Target, a YbaK/aminoacyl-tRNA synthetase-associated domain-containing protein from unclassified Candidatus Gracilibacteria (possibly one domain of it): MQRIFDKLDELKINYKNFSHNPTFTCAEARNVEIPGKRVKSLLLNNKSKLKFFMIVLEDEKRLDVKKLQKMLGEAKLSFMSGDLIFEKTGVEIGHISPFALINNLEKDIKVIFDLELKDEEVGFHPLRNDNTVVLNLGSMEIFLKDLNIEYFYLEL

Starting nanobody (VHH): QVQLVESGGGLVQPGGSLRLSCAASGFKFRNYGMSWVRQAPGEGFEWVSSIFVQGQVLDGDSAKGRFTTSRDDAKNTLYLQMSNLQPEDTGVYYCATDDGGDDLEDLRSWGQGTQVTVSS

Folding the sequences together gives this model.
């Protein structure tokens, strides 16, 4: 967690951190009073397991996996297992956010933001599910650029 | 070693309901997607539904509107709540660990199955 705050301070990114009870699901997260849009971060791999994607979208929105497959030109996309998530990000399932990519040393996870989130204030877990960092999504782009993590926007 | 044991099958009249359970052991259940698959007499396997570690559920055409897939990670148990059952739903229902998605290719470990018979 402190690594995230130190990095954000180094990049001169404005953020607010909120401490709360641990959340393990989107339903639990909705019971926590925090400003900003509530999002989820889903990790997927392609059939060959050579391409990896983190999909960021509003927590109540259902990801249309078939639509995403067509948009990315992939025959098949699958949700990553908890073991593979931990291998690539060092975090447990309930702690997933773009901040976890500070641990993605291979830089092989591409981030896809839902276009509707552009320029919104968004909350993300800073490697712990008992804290939420709220920042402008443009600031998350700065964070990802500093990590050399590829990102882009799609209409999901 | 991975063990998957299905239960809750049986004989039910058309329009009836059943709740299937799949008890899992020998692996870190909460880290894996899980799937339900069925095989009607004399037919191949049909993917029914999948549930993944982040809560996303994918339903096959046979499951939409009638079946609800859920999991209890604390009890290492996968569930299939079936409603409005019809004779076409007759078959053996298996649970499996799912390495990926909405088809049979991604299924790694399978249970022994539980029989569901829908008949008047």
């Amino acid at each position: 967690m402190q690594r995230i705050f130190d990095k954000l301070d180094e990049l001169k990114i404005n953020y607010k951190n909120f401490s709360h009870n641990p959340t393990f699901t989107c339903a639990e997260a909705r019971n926590v009073e925090i400003p900003g849009k509530r999002v989820k971060s889903l990790l997927l791999n392609n059939k060959s397991k050579l391409k990896f994607f983190m999909i960021v979208l509003e927590d109540e929105k259902r990801l249309d996996v078939k639509k995403l497959q067509k948009m990315l030109g992939e025959a098949k996309l699958s949700f990553m297992s908890g073991d593979l998530i931990f291998e690539k990000t060092g975090v447990e399932i309930g702690h997933i956010s773009p901040f976890a990519l500070i641990n993605n040393l291979e830089k092989d996870i591409k981030v896809i933001f839902d276009l509707e989130l552009k320029d919104e204030e968004v909350g993300f877990h800073p490697l712990r599910n008992d804290n939420t960092v709220v920042l402008n999504l443009g600031s998350m782009e700065i964070f990802l650029k500093d990590l050399n993590i590829e990102y882009f926007y799609l209409e999901l | 070693q991975v063990q998957l044991v299905e239960s809750g099958g049986g004989l039910v009249q058309p329009g009836g309901s059943l709740r299937l359970s799949c008890a899992a052991s020998g692996f870190k259940f909460r880290n894996y997607g899980m799937s339900w698959v069925r095989q009607a007499p004399g037919e191949g396997f049909e993917w029914v539904s999948s549930i993944f570690v982040q809560g996303q559920v994918l339903d096959g055409d046979s499951a939409k509107g009638r079946f609800t897939t859920s999991r209890d990670d604390a009890k290492n148990t996968l569930y299939l709540q079936m409603s409005n059952l019809q004779p076409e739903d007759t078959g053996v229902y298996y649970c499996a660990t799912d390495d990926g998605g909405d088809d049979l290719e991604d299924l790694r470990s399978w249970g022994q199955g539980t029989q569901v018979t829908v008949s008047s």

The site centers on the target's strand from K76 to F79 and the neighboring strand residues S41, L42 and L43. Past F79, the chain runs through loop residues M80 and S81 into a helix carrying G82, D83 and I85. Around these lie K66, also in a helix, and loop residues K49, R62, E92 and I93. Numbering is sequential along each chain, with no antibody scheme applied.

At the start, the binder's CDR1 meets the target's G82 and D83, and CDR2 lies against L42, F79 and I93. CDR3 hydrogen bonds to the strand at S78 and F79, and its acidic side chains pair with the target's K47, K49, K66 and K76. All structures and binding effects here come from computation, not measurement. Each variant is built on the current lead and compared with it.

Changing N to T at position 31, in CDR1, is predicted to weaken binding. The binder's N31 rests against the target's G82, shares a backbone hydrogen bond with it, and also hydrogen bonds to D83. The variant has no reliable modelled pose, so its contacts are unknown. Threonine is shorter and branches next to the backbone, which may make that close fit at the start of the helix harder to keep. The starting design remains the current lead.

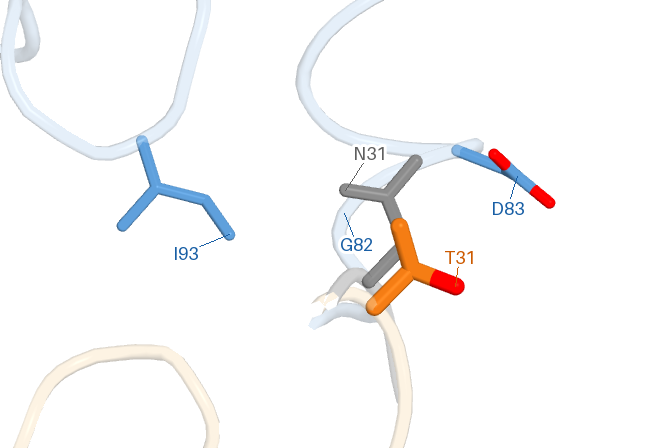
N to T at position 31 near the target's G82, D83 and I93, with the old side chain gray, the new one orange and target residues blue. In every panel, a dashed line is a polar contact in that particular model; only those that persist from model to model count as bonds in the text.

Q to V at position 56, in CDR2, scores above the starting design. Glutamine packs against the target's F79, while valine reaches both F79 and L42. Those residues form a nonpolar patch, and a compact hydrocarbon side chain can plausibly cover it without the cost of shielding a polar amide from water. This variant becomes the current lead, and V56 is carried forward.

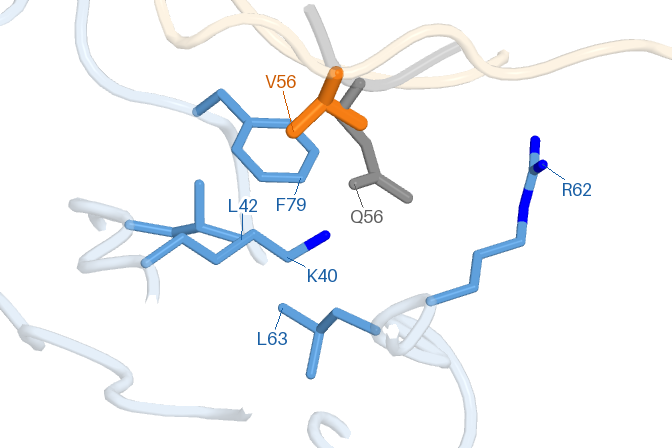
Q to V at position 56, among the target's K40, L42, R62, L63 and F79.

Next door, V to A at position 57 is computed to be unfavorable. In the current lead, V57 only grazes the target's R62, whereas A57 hydrogen bonds to it through the backbone. That apparent gain does not explain the outcome. Valine favors an extended backbone and may help hold CDR2 in shape, so it could matter without much direct contact. V57 stays.

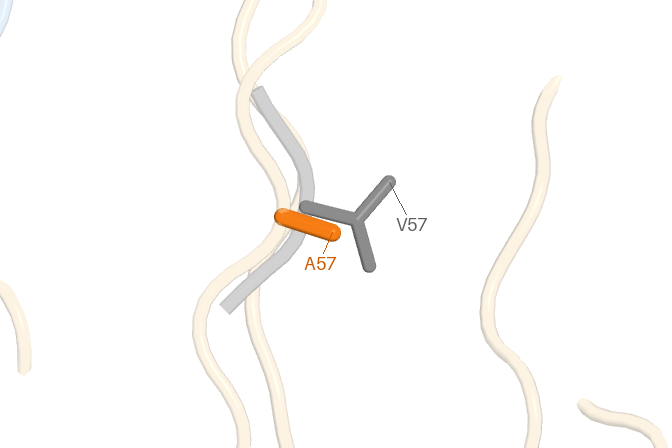
V to A at position 57, with no target residue near enough to be drawn.

The substitution of K to R at position 28, in CDR1, is predicted to be neutral. The lysine has no consistent contact with the target, and the arginine forms a salt bridge with the target's D83. An exposed ion pair often gains little, because both partners give up water and freedom of movement to form it. That may be the case here, and the current lead keeps K28.

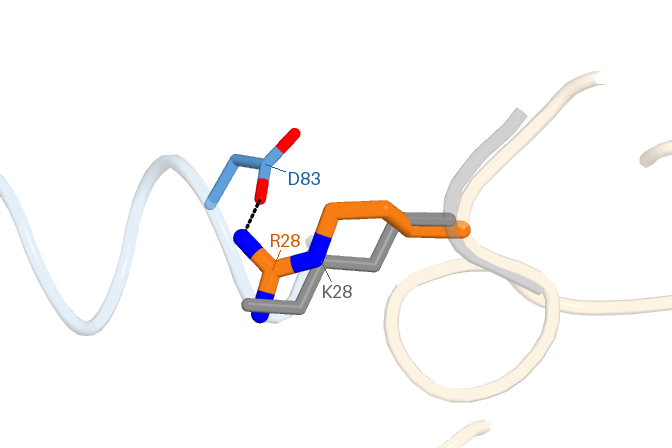
K to R at position 28, beside the target's D83.

With F to L at position 52, in CDR2, the design scores level with the current lead. Both side chains pack against the target's F79, although the binder's V56 loses touch with L42 in the variant. An aromatic ring therefore seems dispensable at 52, at least when another sizable hydrophobic group replaces it. With no gain, F52 is retained.

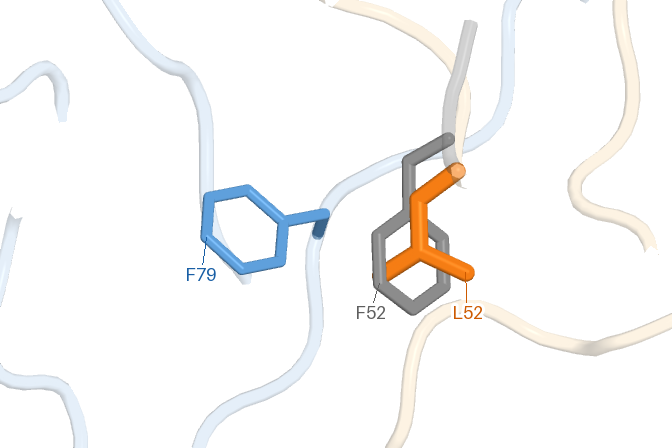
F to L at position 52, next to the target's F79.

In CDR3, G to Y at position 100 is expected to hurt. The glycine makes a backbone-to-backbone hydrogen bond with the target's F79, the kind of pairing that needs the chains to come very close. Tyrosine lies against K76 instead, and that bond is gone. The salt bridges from the binder's E105 to K47 and from D106 to K76 also disappear, suggesting that the loop shifts to make room for the ring. The substitution is dropped.

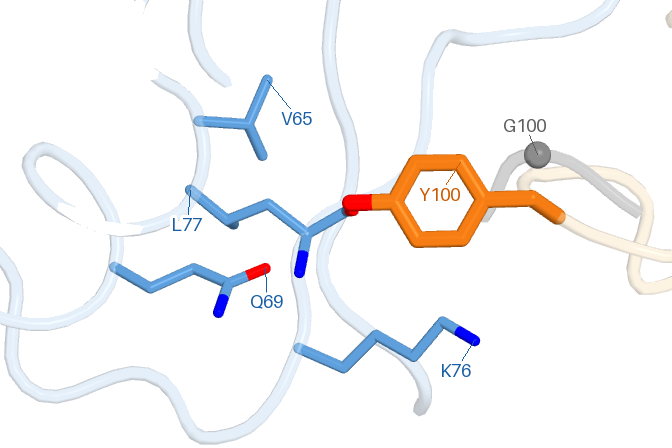
G to Y at position 100, with the old binder overlaid on the new pose and the target's V65, Q69, K76 and L77 drawn.

D to M at position 103, also in CDR3, is predicted to be deleterious. The aspartate forms a salt bridge with the target's K76, and the methionine variant cannot be placed on the target with confidence. Methionine has length and flexibility but no charge, so the likely problem is removing an acid from a lysine-rich part of the site. The current lead is unchanged.

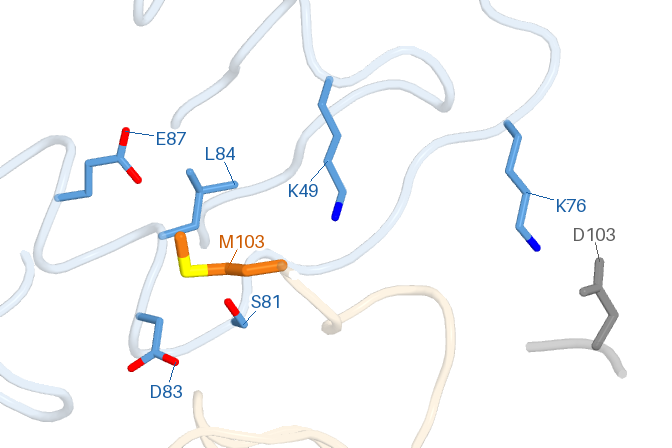
D to M at position 103, overlaid on the earlier design's pose, with the target's K49, K76, S81, D83, L84 and E87.

Back at position 100, G to R scores below the current lead. No dependable pose emerges to show what becomes of the glycine's backbone bond to the target's F79. Arginine brings a positive charge toward a surface already rich in them, but uncharged tyrosine also loses ground here, so lack of room is the simpler shared explanation. G100 is kept.

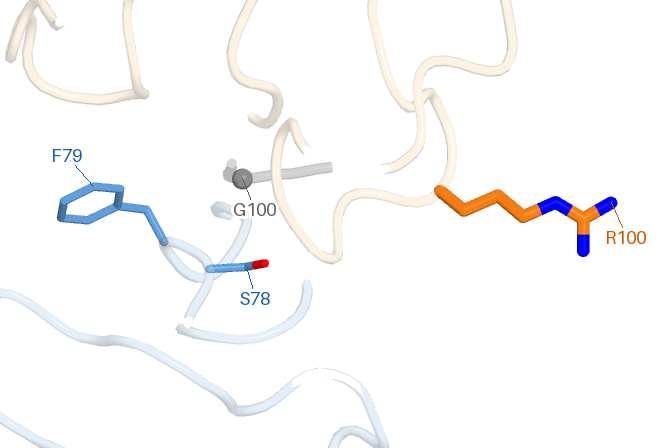
G to R at position 100, overlaid on the earlier design's pose, beside the target's S78 and F79.

Replacing D with a ring, D to F at position 99, is predicted to weaken binding. This CDR3 aspartate pairs with the target's K49, and the variant's binding mode is too uncertain to read. Phenylalanine cannot supply the countercharge and is much bulkier, and either difference could be responsible. D99 stays in place.

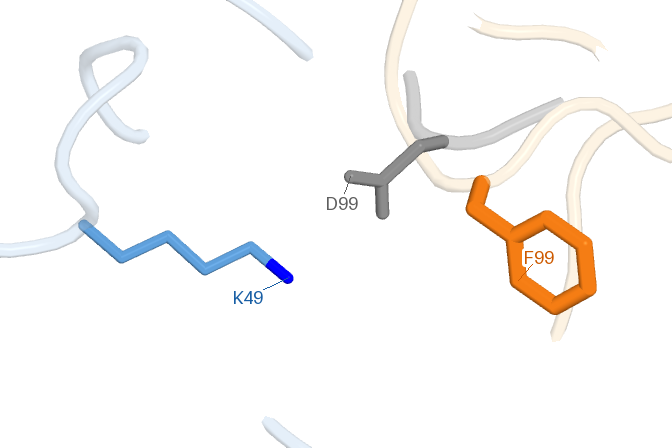
D to F at position 99, near the target's K49.

The variant with G to M at position 101 is computed to be unfavorable. This CDR3 glycine just brushes the target's K76 and S78, while methionine packs against both and against K47 as well. The extra contact does not account for the result. Glycine may permit a turn that other residues make less easily, or these polar neighbors may be poor partners for a greasy side chain. The current lead keeps G101.

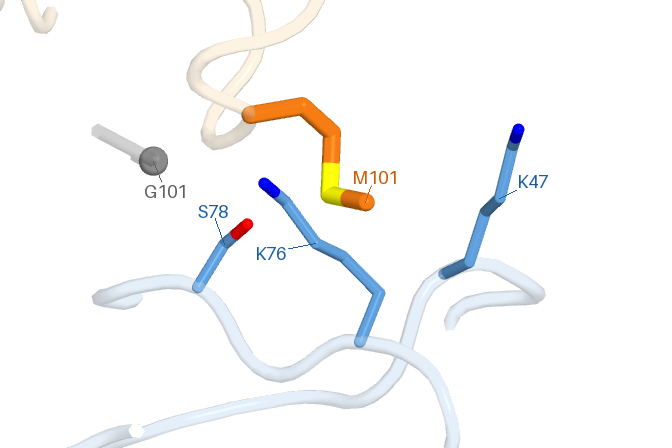
G to M at position 101, with the target's K47, K76 and S78.

In CDR2, V to F at position 53 scores far below the current lead. Valine sits against the target's I93, and with phenylalanine the complex has no trustworthy pose. Both residues are hydrophobic, which points to size or shape as the trouble: the space beside I93 probably cannot take a large, rigid ring. This substitution is not carried forward.

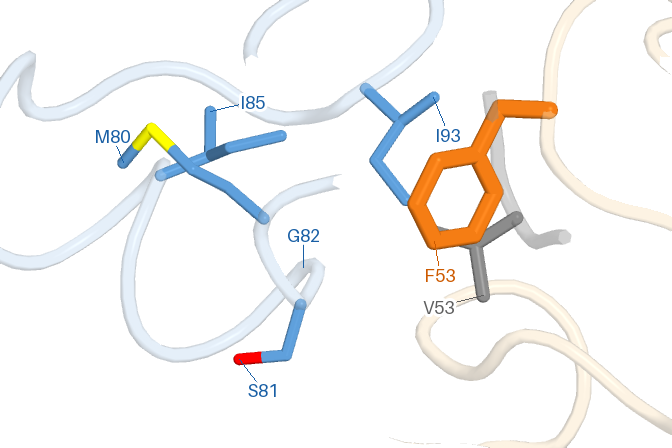
V to F at position 53, surrounded by the target's M80, S81, G82, I85 and I93.

L to W at position 58, further along CDR2, is expected neither to help nor to hurt. Leucine makes only glancing contact with the target's F79, whereas tryptophan packs against F79 and V65. Meanwhile, the salt bridge between the binder's E105 and the target's K47 is lost. The gain and loss might cancel, or both might be minor. There appears to be room for bulk here but no clear reward, so L58 stays.

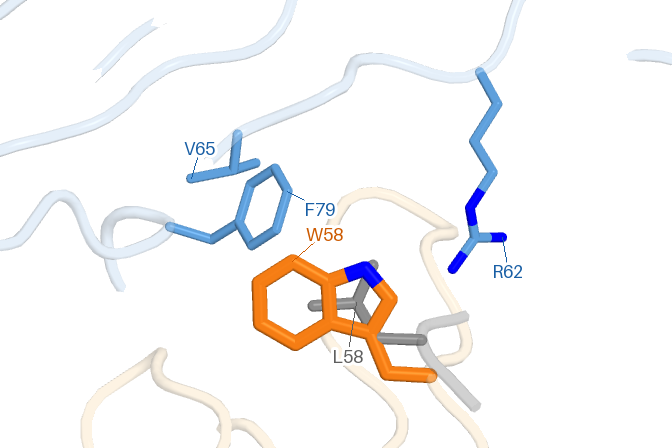
L to W at position 58, with the target's R62, V65 and F79.

E to F at position 105, in CDR3, is predicted to be strongly deleterious. The glutamate forms a salt bridge with the target's K47, and the variant finds no convincing pose. Losing that bridge is unlikely to be the whole story, since it also vanishes in the W58 variant with no net penalty. The aromatic ring may disturb the loop's shape, or the loop's overall negative charge may matter. E105 is retained.

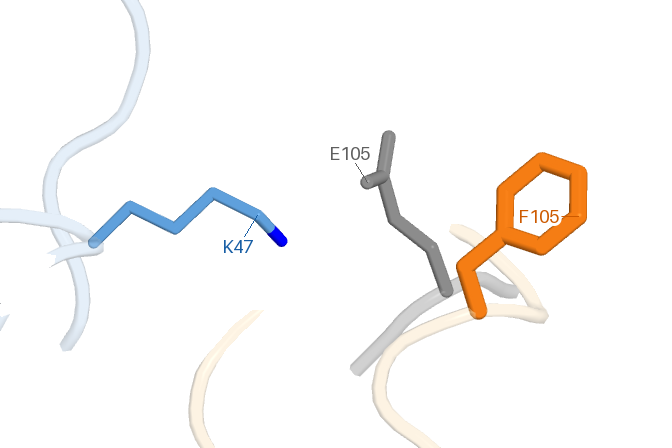
E to F at position 105, beside the target's K47.

G to L at position 100 is predicted to weaken binding sharply. Where glycine pairs with the backbone of the target's F79, leucine leaves the pose unresolved. Aromatic, charged and aliphatic replacements all fare worse than glycine, which suggests that this spot needs the close approach or backbone freedom that comes with having no side chain. The current lead again keeps G100.

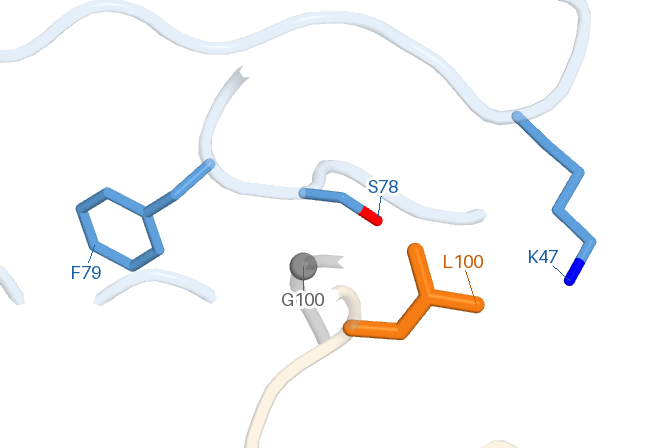
G to L at position 100, near the target's K47, S78 and F79.

V to P at position 53 is predicted to be beneficial. Proline packs against the target's I93, as valine does, and the bridge from the binder's E105 to K47 drops out, so the contacts alone do not explain the gain. Proline is compact and restricts the backbone, and it may hold CDR2 in a shape that suits the site. That would fit the tight space inferred from phenylalanine. The variant becomes the current lead, carrying P53 and V56.

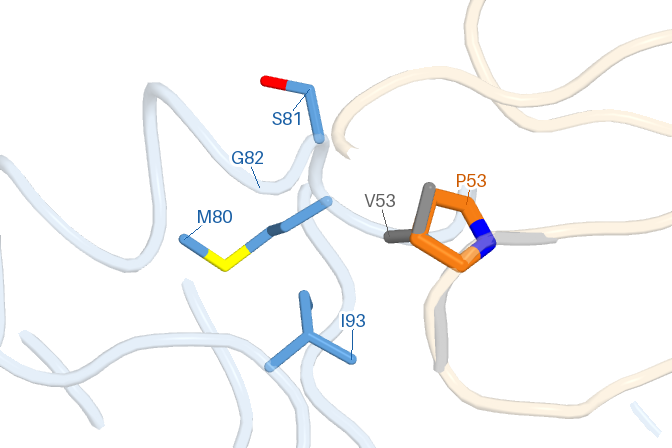
V to P at position 53, with the target's M80, S81, G82 and I93.

On this background, K to R at position 28 scores about the same as the current lead. The lysine now lies at the fringe of the target's D83 and E92, and arginine again forms a salt bridge with D83. The binder's N31 and Y32 hydrogen bond to that aspartate from the start, so another partner may have little to add. K28 remains.

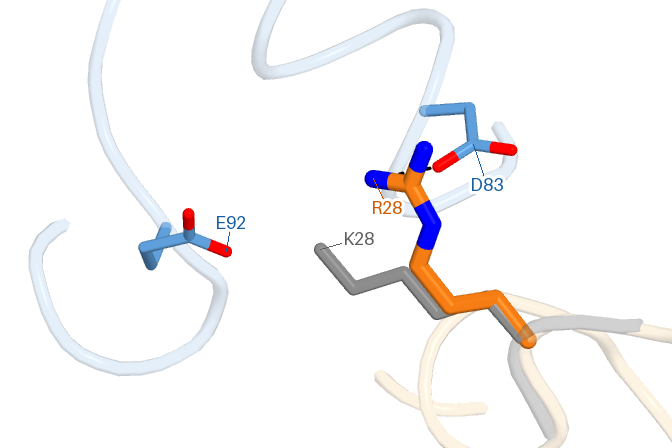
K to R at position 28, near the target's D83 and E92.

D to E at position 103 is predicted to strengthen binding. Aspartate pairs with the target's K76, and glutamate keeps that salt bridge while also reaching K66. The extra methylene probably lets the carboxylate sit between these lysines. Together with the methionine result, this suggests that length is useful here when it comes with a negative charge. E103 joins P53 and V56 in the current lead.

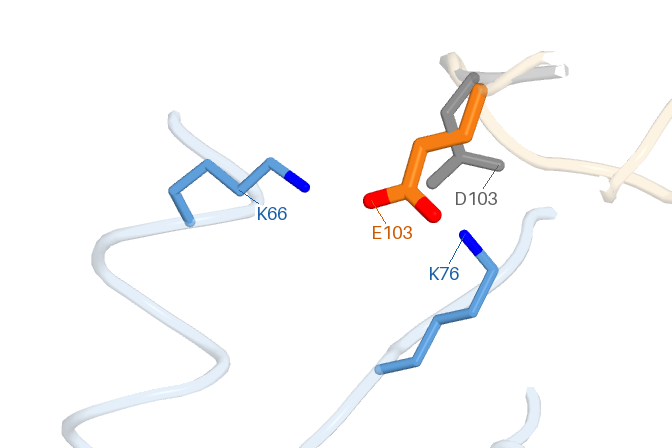
D to E at position 103, with the target's K66 and K76.

With E103 in place, K to R at position 28 is computed to make no real difference. Lysine skims the target's D83 and E92, and this time arginine only skims D83, with no salt bridge. The outcome is the same with or without that bridge, which supports a peripheral role for position 28. The substitution is not adopted.

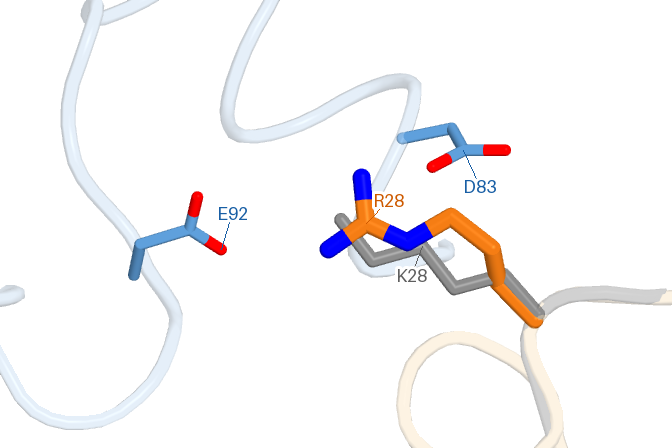
K to R at position 28, shown with the target's D83 and E92.

The best design overall combines Q to V at position 56, V to P at position 53 and D to E at position 103. It scores far above the starting nanobody, though its predicted interface is only moderately confident.

Final sequence: QVQLVESGGGLVQPGGSLRLSCAASGFKFRNYGMSWVRQAPGEGFEWVSSIFPQGVVLDGDSAKGRFTTSRDDAKNTLYLQMSNLQPEDTGVYYCATDDGGDELEDLRSWGQGTQVTVSS

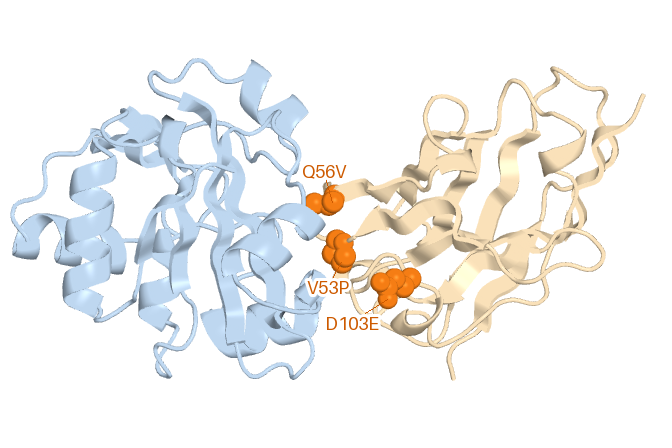
The whole final complex, with the target pale blue, the binder pale orange and the side chains that differ from the start as orange spheres.

For the target's nonpolar surface, the predictions favor compact hydrophobic side chains in CDR2: proline at 53 against I93, and valine at 56 against L42 and F79. Position 52 accepts either phenylalanine or leucine against F79, and valine is preferred to alanine at 57. In the final model, the binder's Q54 packs against L42, L43 and I85 and hydrogen bonds to the backbones of L43 and M80, while N31 and Y32 hold the start of the helix around D83. Of these, only N31 is tested, and it outperforms threonine.

For the target's lysines, the predictions favor an acidic CDR3, with D99 facing K49 and a glutamate at 103 long enough to reach K66 and K76. The untested D102 and D106 pair with K66 and K76, respectively, and E105 is better kept than made aromatic even though its salt bridge does not persist. Glycine is favored at 100, where it pairs with the backbone of the target's F79, and at 101. The changes to avoid are bulky side chains at 53, 100 and 101 and hydrophobic replacements for the acids at 99, 103 and 105, while extra contacts from positions 28 and 58 bring no predicted gain.